The target is the acyl-CoA thioester hydrolase YbgC from Gammaproteobacteria.

Target sequence: MPESLAEFRLPIRVYVEDTDAGGIVFYANYLKYMERARTELMRSLGFDKPALFDDMQFVVSQVSLKYHSPAILDDQISVTAVLSKASRVTFEMTQHVFRGDELLVEGWVKVACINSTSKRPQGMPKPMFNALTENFNQQA

Starting nanobody, numbered sequentially along the chain: QVQLVESGGGLVQAEGSLRLSCLVSGDIFDDYPLGWYRQAPGKQREFVARISSFGFPAYADSVRGRFTISKDNSKKTLYLQMGSLQPEDTAVYYCRLYSKRGYWGQGTQVTVSS

Computed backbone of the complex, before any changes:
């Protein structure tokens, strides 16, 4: 495991189901890769069901992607997830897709925290918020 | 062609500050993330900081809270403001542009004395 990397990364193999007829990943599937990376980041912080913790749900409210080069069938890619901004009820992440050292896709995502039942804004539990923001607060 | 030229390295005492610069020639400065890496003697090159093309920074755990990455698009220049420097920060610092080819600078030496 590379100890020099400070950002969370999720390794992904590109399978046929992710690609079009030419073997290139369909552009919308990068959103799925990025969602998996955010899910596994929360798991690594101790939150196995981040979308449903304490009757809370994470909902993506905005996303922006920049496509530099495509991933292709059988590529081994890595997807990052790095906190860019946070409050108790929203957070923003920068996410990149790499093939080795090559940047393929850049992403930014804004996630809202809502109550699963009422659908109204709901703050993250303090332990979750503290775990997510621990390293971010040191930059301020 | 694209060239990256670092400057601003030098000798500094522990707890001191230093600002590195990286001038990027070519028209692709705004299109890709830019970053800083460092390599201490006998060690592998390690990630220090990156700024996305959307302007958001990411930092290695070892430098978070002490270093600040920024850029000036009009000057085509990437910066690393280094504070609270420690002897462990001694390394050659390289800037990188994250295009498909992956351009690197030649490096600038930072030495932190105890």
């Amino acid at each position: 495991m590379p100890e020099s990397l400070a950002e969370f990364r999720l390794p992904i193999r590109v399978y046929v189901e992710d690609t079009d007829a030419g073997g290139i990943v369909f552009y919308a599937n990068y959103l799925k890769y990025m969602e998996r990376a955010r899910t596994e980041l929360m798991r690594s912080l101790g939150f196995d069901k981040p979308a449903l913790f304490d009757d809370m749900q994470f909902v993506v409210s905005q996303v922006s992607l920049k496509y530099h080069s495509p991933a292709i069938l059988d590529d081994q890619i890595s997807v990052t997830a790095v906190l860019s901004k946070a409050s108790r009820v929203t957070f923003e992440m920068t996410q990149h897709v790499f093939r080795g050292d090559e940047l393929l896709v850049e992403g930014w995502v804004k996630v809202a925290c809502i109550n699963s039942t009422s659908k109204r804004p709901q703050g993250m539990p303090k332990p979750m918020f503290n775990a997510l923001t621990e390293n971010f607060n040191q930059q301020a | 062609q694209v060239q990256l030229v670092e400057s601003g390295g030098g000798l500094v005492q522990a707890e001191g500050s230093l600002r590195l610069s990286c001038l990027v020639s070519g028209d692709i400065f705004d299109d890709y993330p830019l970053g800083w890496y460092r390599q201490a003697p006998g060690k592998q090159r390690e990630f220090v900081a990156r700024i996305s093309s959307f302007g958001f920074p990411a930092y290695a755990d070892s430098v978070r809270g002490r270093f600040t990455i920024s850029k000036d698009n009009s000057k085509k220049t990437l910066y690393l403001q280094m504070g609270s420097l420690q002897p462990e920060d001694t390394a050659v610092y390289y800037c990188r542009l994250y295009s498909k080819r992956g351009y690197w600078g030649q490096g600038t030496q930072v030495t932190v004395s105890s």

All structures and binding outcomes here come from computation rather than measurement.

## Variant 1: p.Phe56His

The CDR2 mutation p.Phe56His is predicted to be deleterious. The nanobody's Phe56 rests against Ser84 and Trp108 on the target's strands. Histidine keeps a flat ring but is smaller and more polar, so it may be a poorer partner for the tryptophan. That is tentative, because the variant has no reliable modelled pose. The starting design remains the incumbent.

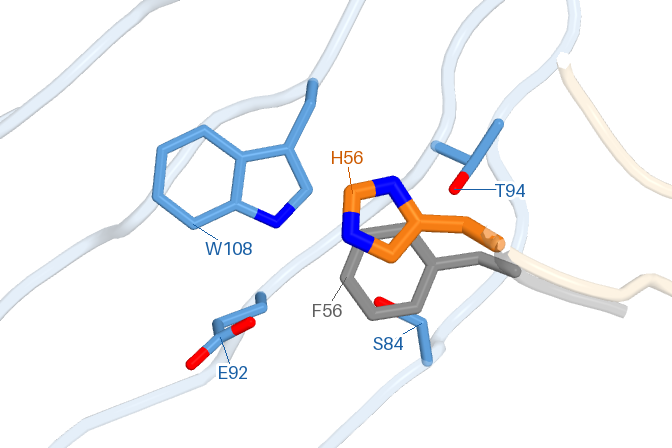
The p.Phe56His site with target Ser84, Glu92, Thr94 and Trp108, showing the old side chain in gray, the new one in orange and target residues in blue. Dashes in these pictures mark polar contacts in a single prediction; the text follows the consensus of the predictions, so the two can differ.

## Variant 2: p.Ser99Gln

With p.Ser99Gln in CDR3, predicted affinity increases. Neither serine nor the longer glutamine keeps a steady contact with the target, so the contacts don't explain the gain. An effect on the loop's own conformation is possible. Gln99 becomes part of the incumbent.

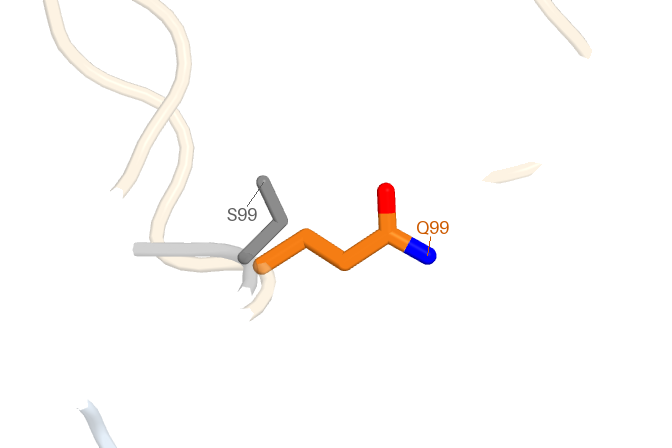
The p.Ser99Gln site, with no target residue close enough to be drawn.

## Variant 3: p.Phe56Leu

Predicted affinity decreases sharply with p.Phe56Leu. Leucine still touches target Ser84 and Trp108, but CDR2 loosens around target Lys66, which loses its hydrogen bond to binder Ser53 and its packing with Phe54. New contacts, from the backbone of binder Asp31 to Lys66 and from binder Arg64 to target Phe136, evidently don't compensate. The branched side chain may seat the loop differently from a flat ring. Phe56 stays.

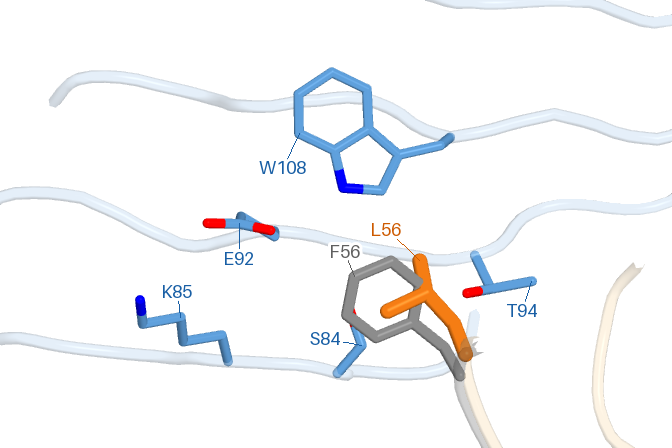
The p.Phe56Leu site with target Ser84, Lys85, Glu92, Thr94 and Trp108.

## Variant 4: p.Ala58Tyr

Introducing p.Ala58Tyr in CDR2 is predicted to be beneficial. Alanine reaches only target Val82. Tyrosine keeps that contact, extends to target Glu7 and Asn137, and hydrogen-bonds to the Glu7 backbone. The likely reading is that the alanine methyl leaves room that a larger side chain can use. Tyr58 joins Gln99 in the incumbent.

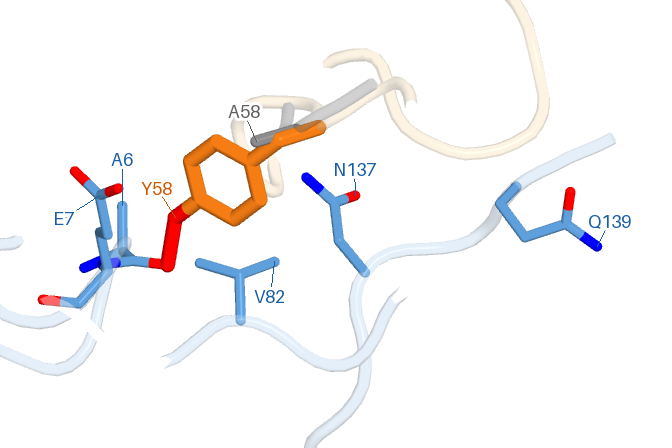
The p.Ala58Tyr site with target Ala6, Glu7, Val82, Asn137 and Gln139.

## Variant 5: p.Pro33His

The CDR1 mutation p.Pro33His causes a large decrease in predicted affinity. The binder's proline sits against target Leu103 and Glu106, offering a compact nonpolar surface while restraining its own backbone. Histidine could crowd this spot or relax the loop, but the variant's pose is too uncertain to tell. Pro33 is retained.

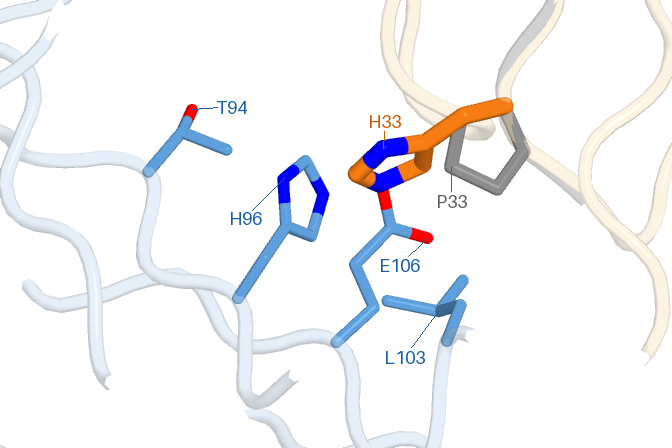
The p.Pro33His variant laid onto the earlier design's pose, with target Thr94, His96, Leu103 and Glu106.

## Variant 6: p.Tyr32Gly

Also in CDR1, p.Tyr32Gly is predicted to be strongly deleterious. Binder Tyr32 lies against His68 in a target loop, whereas glycine only grazes His68 and Glu106. The backbone of binder Asp30 gains a hydrogen bond to target Lys66, but losing the ring's surface and adding flexibility probably cost more. The incumbent is unchanged.

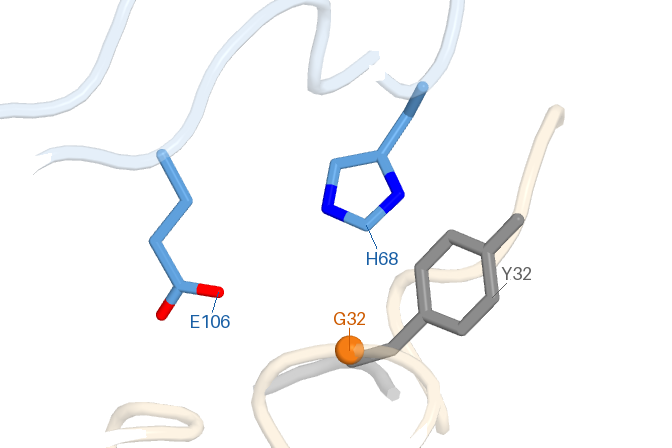
The p.Tyr32Gly site with target His68 and Glu106.

## Variant 7: p.Asp31Glu

The mutation p.Asp31Glu is predicted to be neutral. Both acidic residues sit at the fringe of CDR1's contact area, only brushing target Lys66 and His68. The extra methylene preserves the charge and finds no firmer contact, which fits the lack of change. Asp31 stays.

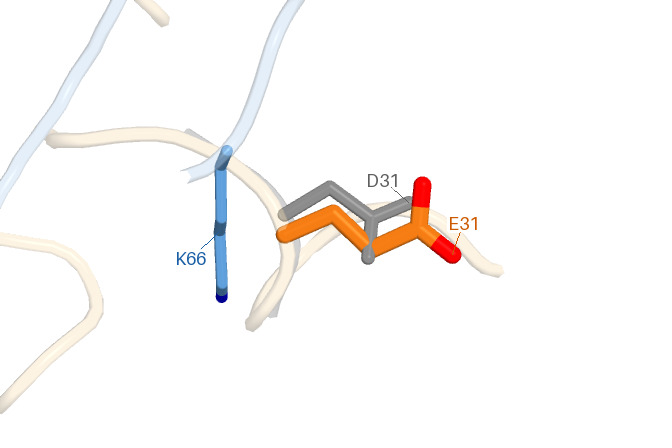
The p.Asp31Glu site with target Lys66.

## Variant 8: p.Ser53Thr

With p.Ser53Thr in CDR2, predicted affinity decreases steeply. The binder's serine hydrogen-bonds to target Lys66 and Glu106, and its backbone also bonds to Glu106. Threonine preserves the Glu106 bonds and presses against that residue, but loses the link to Lys66. Its added methyl may keep the hydroxyl from serving both partners, a reminder that conservative mutations can be costly in a close polar network. Ser53 is kept.

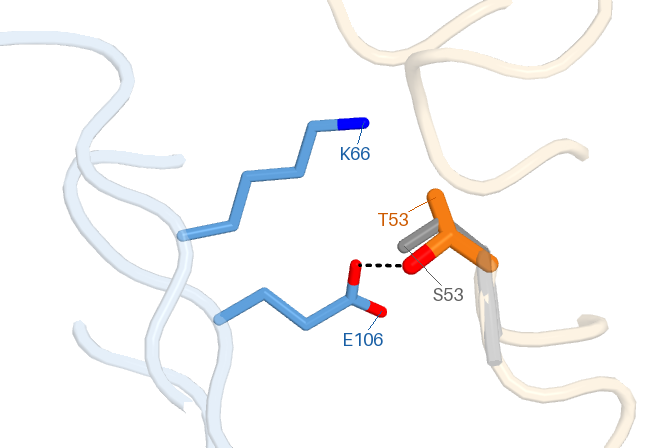
The p.Ser53Thr site with target Lys66 and Glu106.

## Variant 9: p.Tyr32Gln

The mutation p.Tyr32Gln is predicted to be highly deleterious. Like glycine, glutamine makes only glancing contact with target His68 and Glu106. A flexible amide apparently cannot reproduce the broad face that tyrosine presents to His68. The incumbent keeps Tyr32.

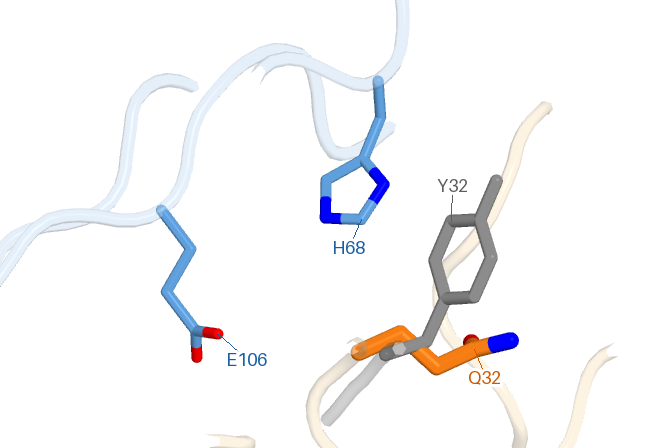
The p.Tyr32Gln site with target His68 and Glu106.

## Variant 10: p.Tyr32Asn

Predicted affinity decreases with p.Tyr32Asn. The shorter amide trades tyrosine's packing for a hydrogen bond to target His68, and neighboring binder Asp31 gains a salt bridge to target Lys66. These polar contacts may soften the loss relative to glutamine, but they seem worth less than the ring. The mutation is dropped.

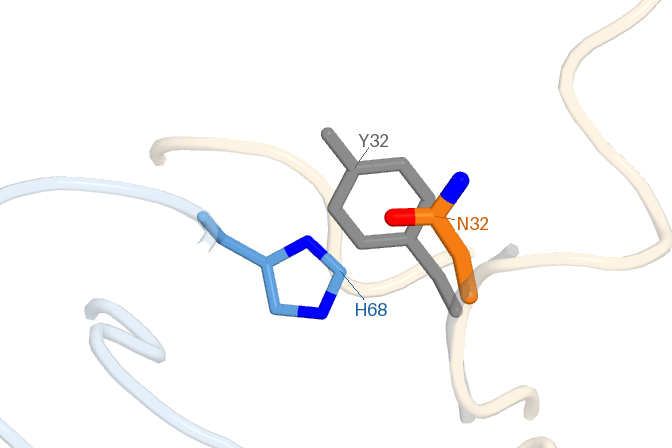
The p.Tyr32Asn site with target His68.

## Variant 11: p.Tyr58Leu

With p.Tyr58Leu, predicted affinity increases substantially. Leucine gives up tyrosine's hydrogen bond to the target Glu7 backbone and its contact with Asn137, but still meets Glu7 and Val82 and adds Ala6.

The binder's framework also engages the target's N-terminus. Binder Glu46 hydrogen-bonds to the Met1 backbone, while Phe47 makes a backbone-to-backbone bond with Met1 and leans on Ala6. Binder Arg50 loses its packing against target His96. Leucine plausibly suits the nonpolar Ala6 and Val82 while leaving room for the N-terminus to settle against the framework. The new incumbent carries Leu58 and Gln99.

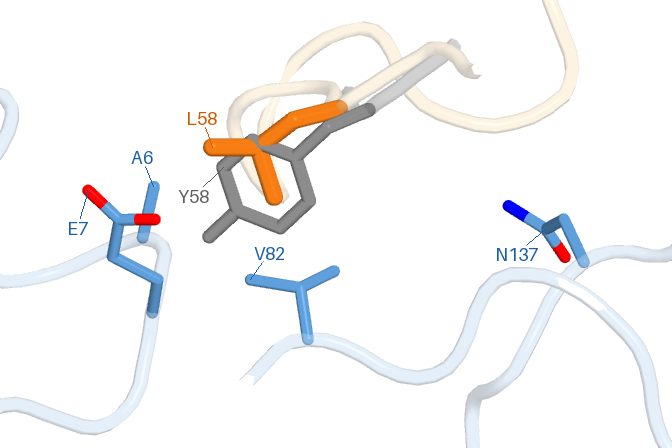
The p.Tyr58Leu site with target Ala6, Glu7, Val82 and Asn137.

## Variant 12: p.Lys100Arg

Predicted affinity is essentially unchanged by p.Lys100Arg in CDR3. Lysine and arginine both skim target Asp101, Glu102 and Leu103. The positive charge near this acidic stretch is conserved, and the guanidinium forms no steady salt bridge, so there is little to distinguish them. Lys100 remains.

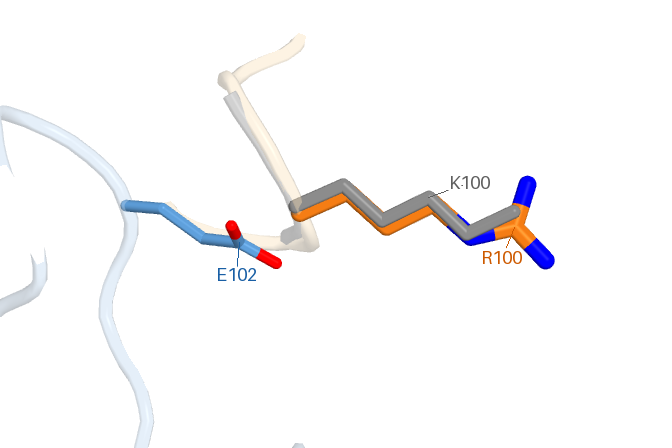
The p.Lys100Arg site with target Glu102.

## Variant 13: p.Tyr32Asp

A large decrease in predicted affinity follows p.Tyr32Asp. Aspartate hydrogen-bonds to target His68, as asparagine does, but the bond from the binder's Asp31 backbone to His68 disappears. So do the bonds from binder Glu46 and Phe47 to target Met1. Losses that far apart suggest the whole nanobody shifts, and another negative charge beside its Asp30 and Asp31 may add strain. The incumbent stands.

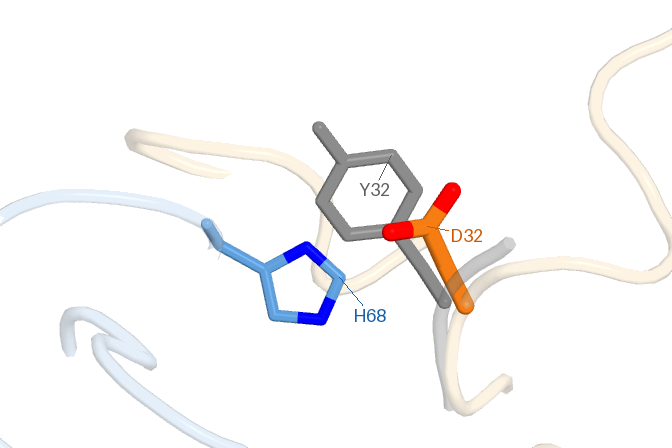
The p.Tyr32Asp site with target His68.

## Variant 14: p.Phe56Thr

The CDR2 mutation p.Phe56Thr is predicted to be neutral. Threonine loses phenylalanine's contact with target Trp108, but nestles against Ser84 and Thr94 and hydrogen-bonds to both. This looks like an even trade of aromatic packing for well-placed polar bonds. Histidine and leucine may fare worse because they reproduce neither arrangement well. With no gain, Phe56 stays.

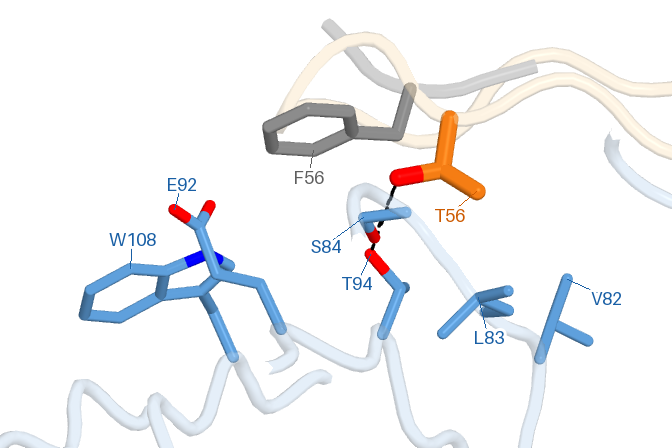
The p.Phe56Thr site with target Val82, Leu83, Ser84, Glu92, Thr94 and Trp108.

## Variant 15: p.Tyr32Lys

The mutation p.Tyr32Lys is predicted to be deleterious. Lysine still lies against target His68, presumably using its aliphatic stem. However, hydrogen bonds are lost between the binder's Asp31 backbone and His68, binder Tyr37 and target Glu3, and binder Glu46 and target Met1. Touching His68 seems insufficient, and the ring may also help hold the wider interface in register. Tyr32 is retained.

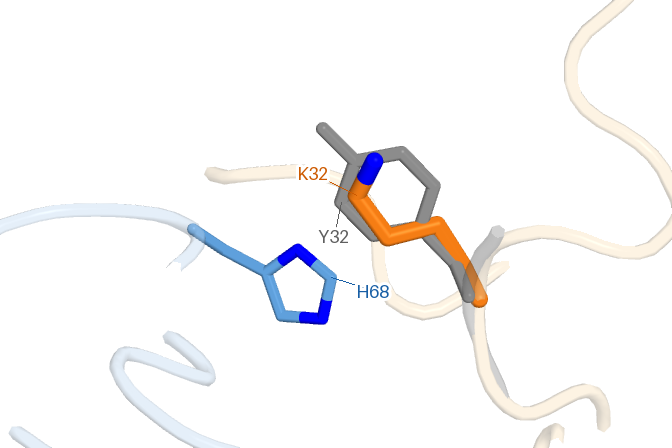
The p.Tyr32Lys site with target His68.

## What the predictions favor

The best design is p.Ala58Leu + p.Ser99Gln relative to the start, with much higher predicted affinity and a confidently modelled interface.

Final sequence: QVQLVESGGGLVQAEGSLRLSCLVSGDIFDDYPLGWYRQAPGKQREFVARISSFGFPLYADSVRGRFTISKDNSKKTLYLQMGSLQPEDTAVYYCRLYQKRGYWGQGTQVTVSS

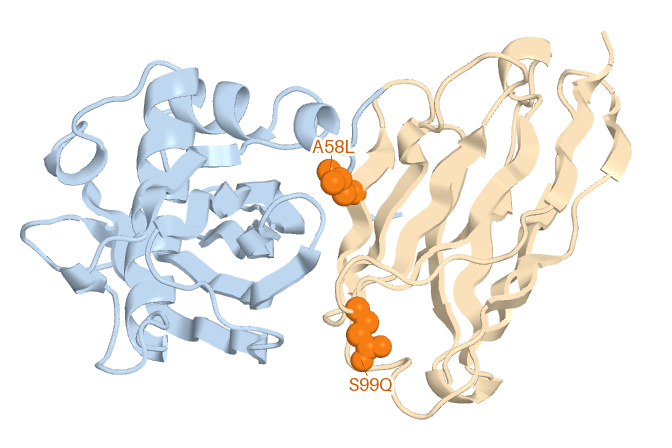
The whole final complex, with the target in pale blue, the binder in pale orange and side chains that differ from the start as orange spheres.

In CDR2, the predictions favor a medium-sized hydrophobic residue at 58, with leucine against target Ala6, Glu7 and Val82. They also favor serine at 53, bridging target Lys66 and Glu106. Position 56 accepts either phenylalanine against target Trp108 or threonine bonding to Ser84 and Thr94.

In CDR1, they favor tyrosine at 32 against target His68 and proline at 33 against Leu103 and Glu106. No other aromatic was tried at 32. Binder positions 31 and 100 tolerate the same-charge swaps tried, and glutamine is preferred to serine at 99 for reasons the contacts don't reveal.

Other modelled contacts were never tested by mutation. Binder Phe54 covers the target strands around Lys66 and Trp108, Arg50 forms salt bridges with target Glu3 and Glu7, and Tyr37, Arg96 and Tyr98 also engage Glu3. Binder Glu46 and Phe47 hold target Met1.

The predictions argue against glycine or the amide and charged replacements tried at binder position 32, histidine at 33, threonine at 53, and histidine or leucine at 56.